# Mutations in a minibinder against thiamine-phosphate synthase

The binder covered a mostly helical surface of thiamine-phosphate synthase from Cytophagales, where leucine, valine and isoleucine side chains lay among charged and polar ones. All structures were modeled, and every effect on binding is a prediction rather than a measurement.

Target sequence: MISKLHYISTEKKDKNHLLHIQEACEAGCRWIQLRAKNIETEEYIALAKKAKVITDLHNAILLINDRPDVAKAVNADGVHVGKEDILPSEARAILGEGKIVGGTANTIEDIQRLYDFGVDYIGLGPFRFTQTKKKLSPILGLEGYQSLLDECKSRGIDTPIIAIGGIETKDVESILATGIYGVAVSGLIANAEHPGKVVSALEQELQHQTTI

Starting binder, 74 residues: MSSRERLEERTKEIYEKYRDSITSPEDLNEFLLLLVDNGLDVTDDPEEQEEYLEEVKELGREIRERIERRRRRR

Initially, the binder's second helix met target Gln22, Lys50 and Leu57, while its third helix ran along target Lys49, Val53, Asp56, Leu57 and His58. Each mutant was made from, and compared with, the best binder up to that point, called the parent.

## 1. Glu26→Arg + Arg64→Ile

Glu26, in helix 2, had no lasting target contact. Arg64, in helix 3, lay against target Leu57 and His58 and hydrogen-bonded to the Leu57 backbone, but sat near the like-charged target Arg30. With both mutations, the target was predicted to be held far more tightly, and the mutant became the parent.

Arg26 packed against target Leu19, while Ile64 only grazed Leu57 and His58. Binder Pro25, Asn29 and Lys57 gained contacts with target Glu26, Leu19 and Leu57, respectively. Reduced repulsion and broader packing may both have contributed.

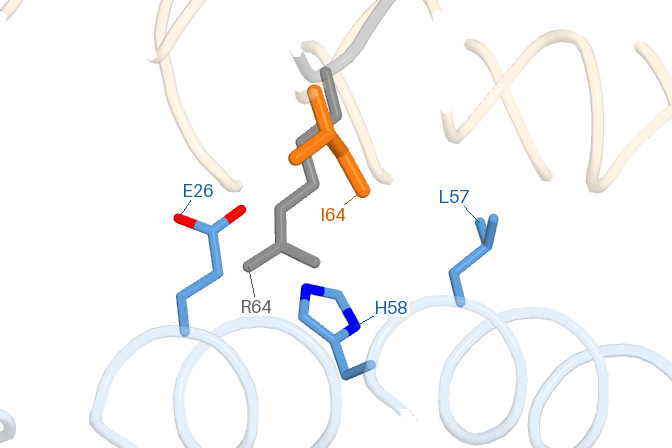
Arg64→Ile, with the old side chain gray, the new one orange, and target Glu26, Leu57 and His58 blue. These views use one predicted model apiece and draw its polar contacts as dashes; only those that persist from model to model count as bonds in the text.

## 2. Val36→Ala + Ile64→Asn

Val36, in helix 2, rested on target Lys50, and Ile64 brushed target Leu57 and His58. The mutant behaved as a poorer binder in the model and was set aside.

Both new side chains made only marginal contact. The binder shifted, gaining contacts with target Val53, Leu57 and His58 but losing those with Leu19 and Glu26. Removing nonpolar surface probably loosened the original fit.

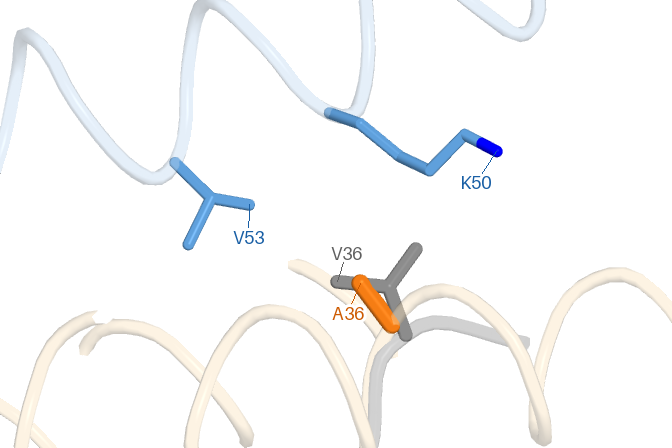
Val36→Ala with target Lys50 and Val53.

## 3. Pro25→Arg + Leu32→Asp

In helix 2, Pro25 touched target Glu26, and Leu32 touched target Leu57. The mutant fell far below the parent in predicted binding and was dropped.

It could not be placed reliably on the target. Burying a charged aspartate against a nonpolar patch was a plausible cost, as was added bulk at position 25.

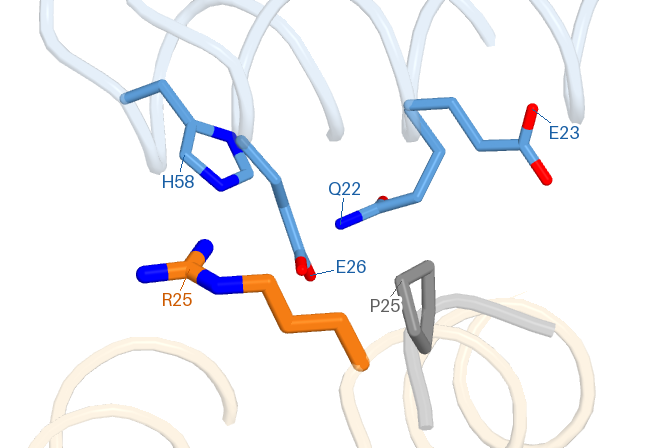
Pro25→Arg laid onto the parent's pose, with target Gln22, Glu23, Glu26 and His58.

## 4. Asn29→Met

Asn29, in helix 2, lay against target Leu19 and Gln22. With methionine there, affinity was expected to stay about the same, and the parent was retained.

Met29 touched target Gln22 and Ile54, but both it and binder Arg26 lost target Leu19. The gain and losses may have canceled.

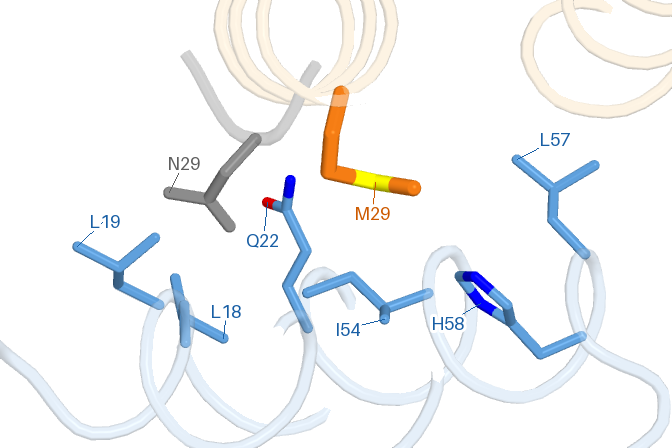
Asn29→Met with target Leu18, Leu19, Gln22 and Ile54.

## 5. Pro25→Gly + Gln49→Leu

Pro25 contacted target Glu26, and Gln49, in helix 3, hydrogen-bonded to target Lys49. Once both were replaced, the modeled grip on the target tightened, and both mutations were carried forward.

Gly25 only skimmed target Gln22 and Glu26. Leu49 packed against target Lys49, and binder Leu40 reached target Ala46. Leucine may have suited the lysine's hydrocarbon stem, and glycine may have eased the fit, but their effects were not separated.

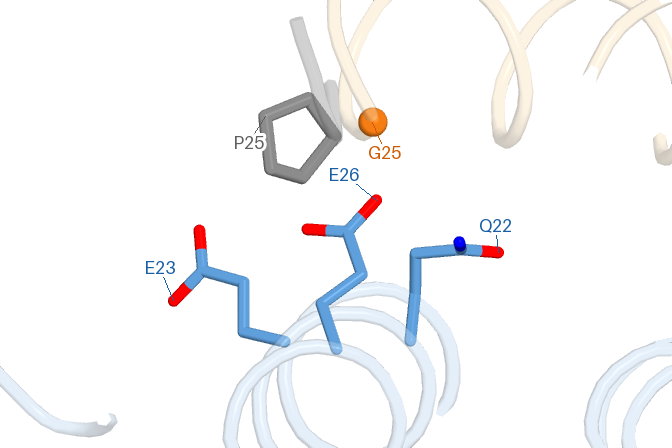
Pro25→Gly with target Gln22, Glu23 and Glu26.

## 6. Leu33→Ala

Leu33, in helix 2, touched target Leu18 and Lys50. The mutant emerged as an improved binder in the prediction and became the parent.

Ala33 kept the Lys50 contact. Binder Asn29 now reached target Leu18, while binder Leu32 lost target Leu57. The smaller side chain probably let the helix settle more comfortably.

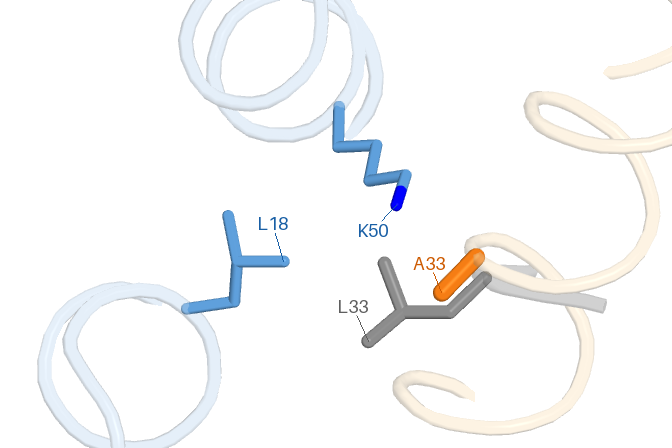
Leu33→Ala with target Leu18 and Lys50.

## 7. Leu49→Tyr + Gly60→Leu

In helix 3, Leu49 rested on target Lys49, and Gly60 scarcely reached target Leu57. In computed binding, the mutant greatly underperformed the parent and was discarded.

Tyr49 retained the lysine contact, Leu60 met target Leu57, and binder Leu32 gained target Lys50 and Ile54. These added contacts did not explain the decline, although either larger residue might have strained the fit.

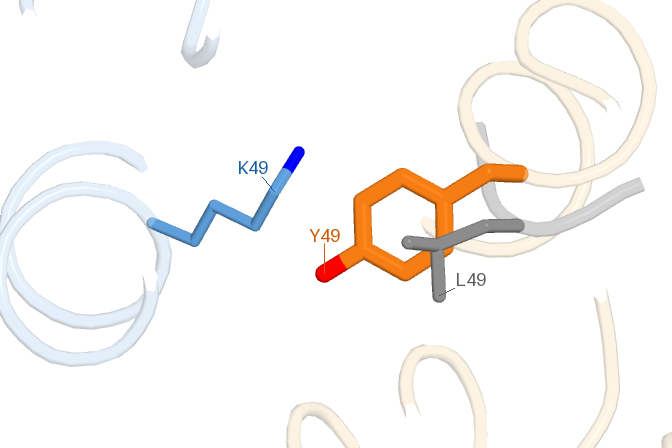
Leu49→Tyr with target Lys49.

## 8. Leu34→Ile

Leu34, in helix 2, made no persistent contact with the target. After this mutation, predicted affinity was essentially unchanged, so the parent stood.

Ile34 also stayed off the interface, where exchanging similar nonpolar residues presumably mattered little.

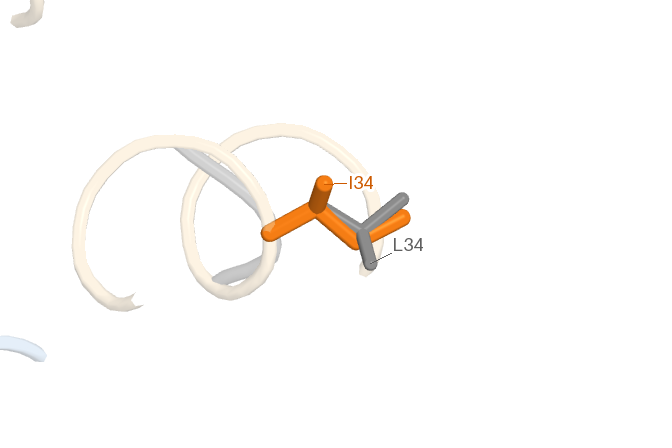
Leu34→Ile, with no target residue near enough to draw.

## 9. Leu32→Met + Val36→Tyr

Leu32 now lay on target Val53, and Val36 on target Lys50. With these mutations, the target was expected to be held far more weakly, and neither was kept.

No dependable binding arrangement emerged. Tyrosine may have been too large for the valine's space, though the flexible methionine could also have contributed.

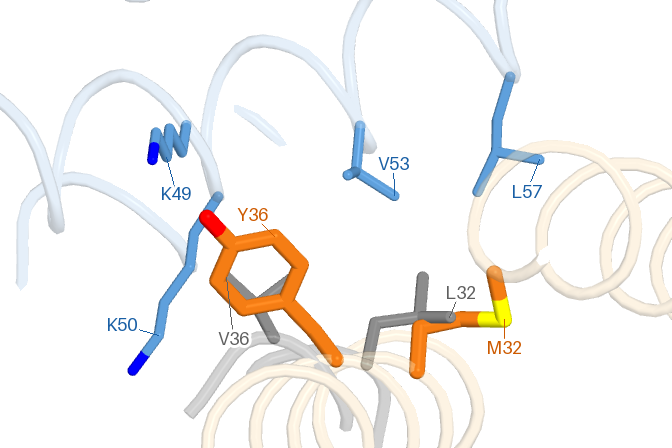
Leu32→Met + Val36→Tyr with target Lys49, Lys50, Val53 and Leu57.

## 10. Leu40→Ile

Leu40, in helix 2, packed against target Ala46 and Lys49. The mutant was modeled as a severely compromised binder, and leucine stayed.

Its placement on the target was uncertain. Isoleucine matches leucine in size but branches nearer the backbone, which suggested that shape mattered here, through either packing or helix stability.

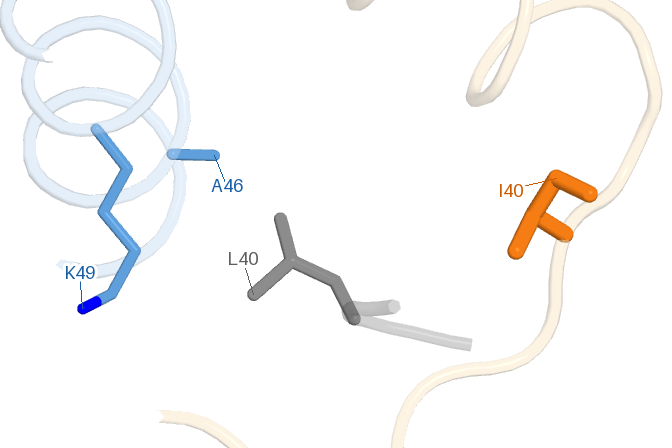
Leu40→Ile laid onto the parent's pose, with target Ala46 and Lys49.

## 11. Asn29→Tyr + Asp37→Phe

Asn29 touched target Leu18, Leu19 and Gln22 and hydrogen-bonded to the Leu18 backbone. Asp37, also in helix 2, formed a salt bridge with target Lys50. The mutant trailed the parent by a wide margin in predicted binding and was dropped.

The model gave no trustworthy pose. Phenylalanine cannot form the salt bridge, and either aromatic ring may have crowded the interface.

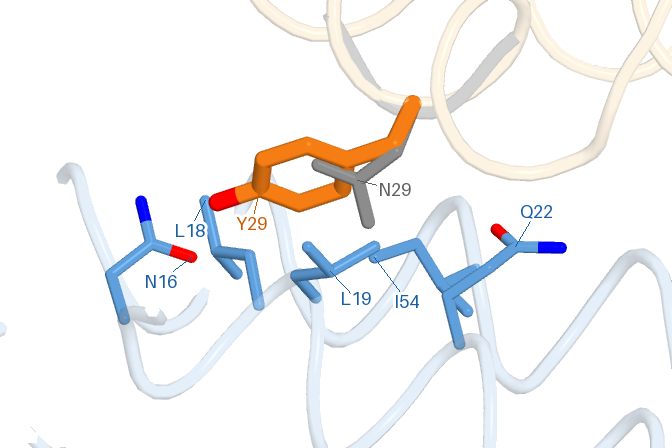
Asn29→Tyr laid onto the parent's pose, with target Leu18, Leu19, Gln22 and Ile54.

## 12. Leu53→Gly + Lys57→Arg

In helix 3, Leu53 had no stable target contact, whereas Lys57 lay across target Val53 and Asp56, forming a salt bridge with the latter. With both changed, computed affinity fell sharply, and the parent was retained.

Arg57 preserved the bridge but lost target Val53, and binder Leu49 lost target Lys49. Glycine may have destabilized the helix, although a cost from arginine could not be excluded.

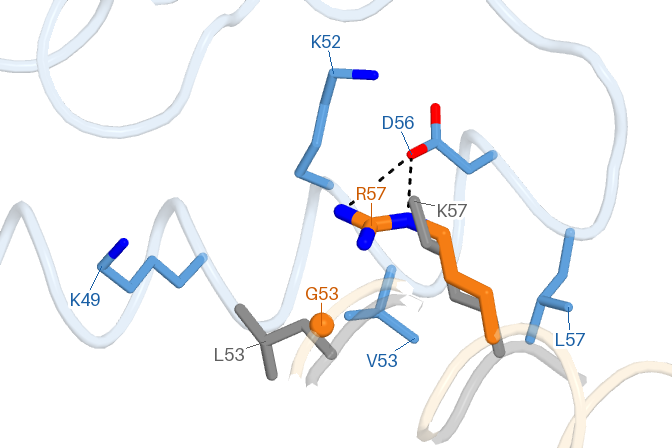
Leu53→Gly + Lys57→Arg with target Lys49, Val53, Asp56 and Leu57.

## 13. Asn29→Met + Arg74→Gln

Asn29 still contacted target Leu18, Leu19 and Gln22, while the terminal loop residue Arg74 had no regular target partner. This pair was predicted to hold the target more tightly and was carried forward.

Met29 gave up the backbone hydrogen bond but kept all three neighbors, and binder Leu32 regained target Leu57. Methionine had been neutral in mutant 4, so the gain could have reflected its altered surroundings, including binder Ala33, or the removal of charge at position 74.

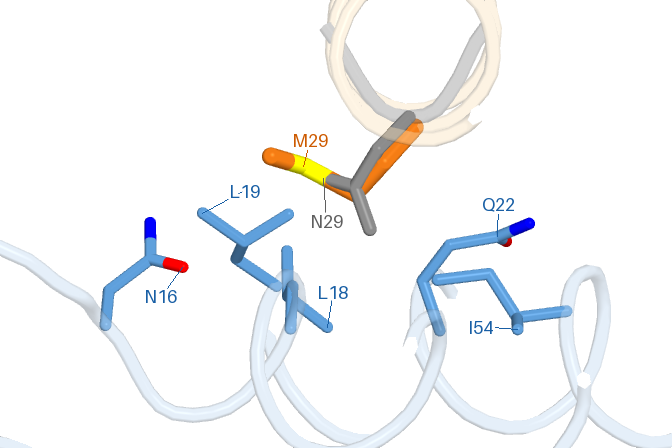
Asn29→Met with target Asn16, Leu18, Leu19, Gln22 and Ile54.

## 14. Met29→Val

Met29 sat against target Leu18, Leu19 and Gln22. In the model, the mutant bound about as well as the parent, which remained in place.

Val29 kept these contacts and added target Ile54, suggesting that the site accepted nonpolar side chains of different shapes.

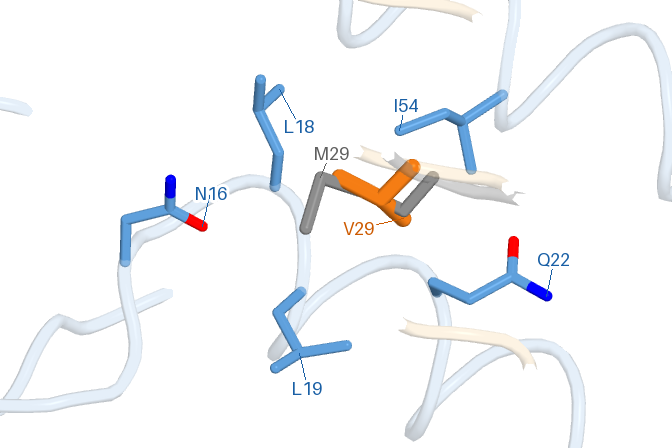
Met29→Val with target Leu18, Leu19, Gln22 and Ile54.

## 15. Gly25→Leu

Gly25 lightly touched target Gln22 and Glu26. The mutant stood far behind the parent in predicted binding and was rejected.

Leu25 packed against both residues, while binder Leu32 lost target Leu57. A bulky hydrophobic group probably suited this polar edge poorly and may have displaced the helix.

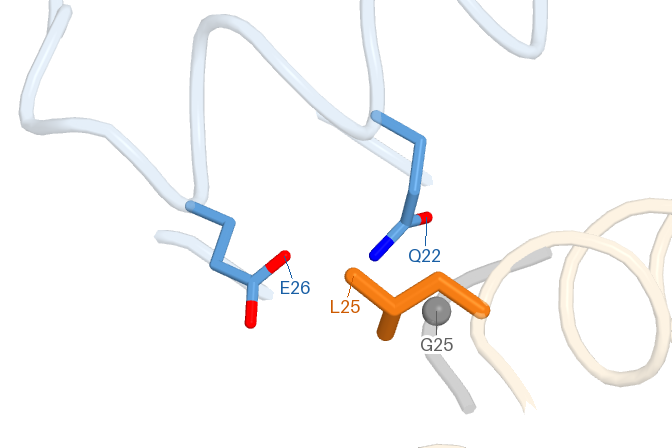
Gly25→Leu with target Gln22 and Glu26.

## 16. Arg26→Met + Ile64→Leu

Arg26 rested on target Leu19, and Ile64 grazed target Leu57. With these mutations, expected affinity decreased, and neither was adopted.

Met26 spread across target Leu19, Gln22 and Glu23, while Leu64 remained peripheral. Binder Met29 gained target Ile54, but binder Leu32 lost target Leu57. That loss, or removing a positive charge near acidic target residues, may have outweighed the new packing.

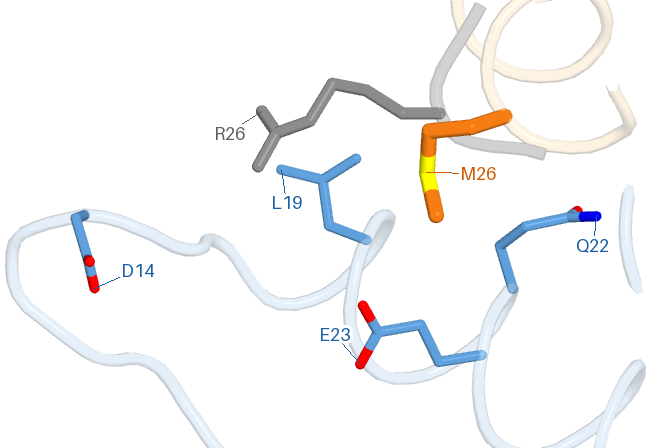
Arg26→Met with target Asp14, Leu19, Gln22 and Glu23.

## The resulting design and the target's preferences

Mutant 13 was the best design, with a confidently modeled interface and far better predicted binding than the start. It carried Pro25→Gly + Glu26→Arg + Asn29→Met + Leu33→Ala + Gln49→Leu + Arg64→Ile + Arg74→Gln.

Final sequence: MSSRERLEERTKEIYEKYRDSITSGRDLMEFLALLVDNGLDVTDDPEELEEYLEEVKELGREIIERIERRRRRQ

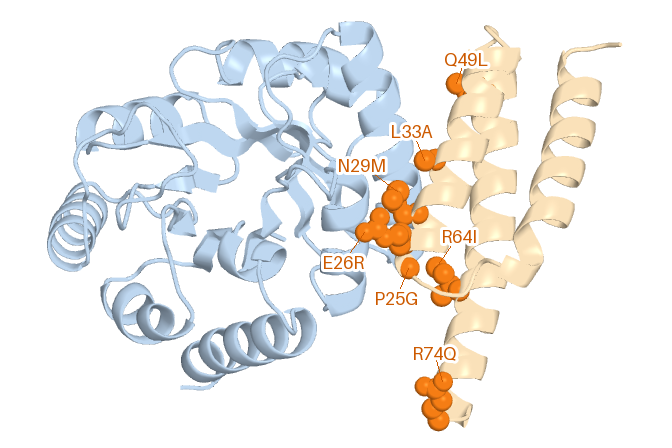
The final complex, with the target pale blue, the binder pale orange, and side chains that differ from the start as orange spheres.

The predictions favored a closely fitted, largely nonpolar face on binder helix 2: methionine or valine at 29 against target Leu18, Leu19 and Gln22, leucine at 32 against target Val53 and Leu57, compact Ala33 and Val36 against target Lys50, and leucine at 40 against target Ala46 and Lys49. Single mutations supported alanine over leucine at 33, leucine over isoleucine at 40, and glycine over leucine at 25.

Around this face, binder Asp37 and Lys57 formed salt bridges with target Lys50 and Asp56, while binder Arg26, Leu49 and Arg61 packed against target Leu19, Lys49 and Leu57, respectively. On the less certain evidence of paired mutations, the predictions favored keeping those bridges and avoiding positive charge at binder position 64, negative charge at 32, glycine at 53, added bulk at 60, and aromatic rings at 29, 36, 37 and 49.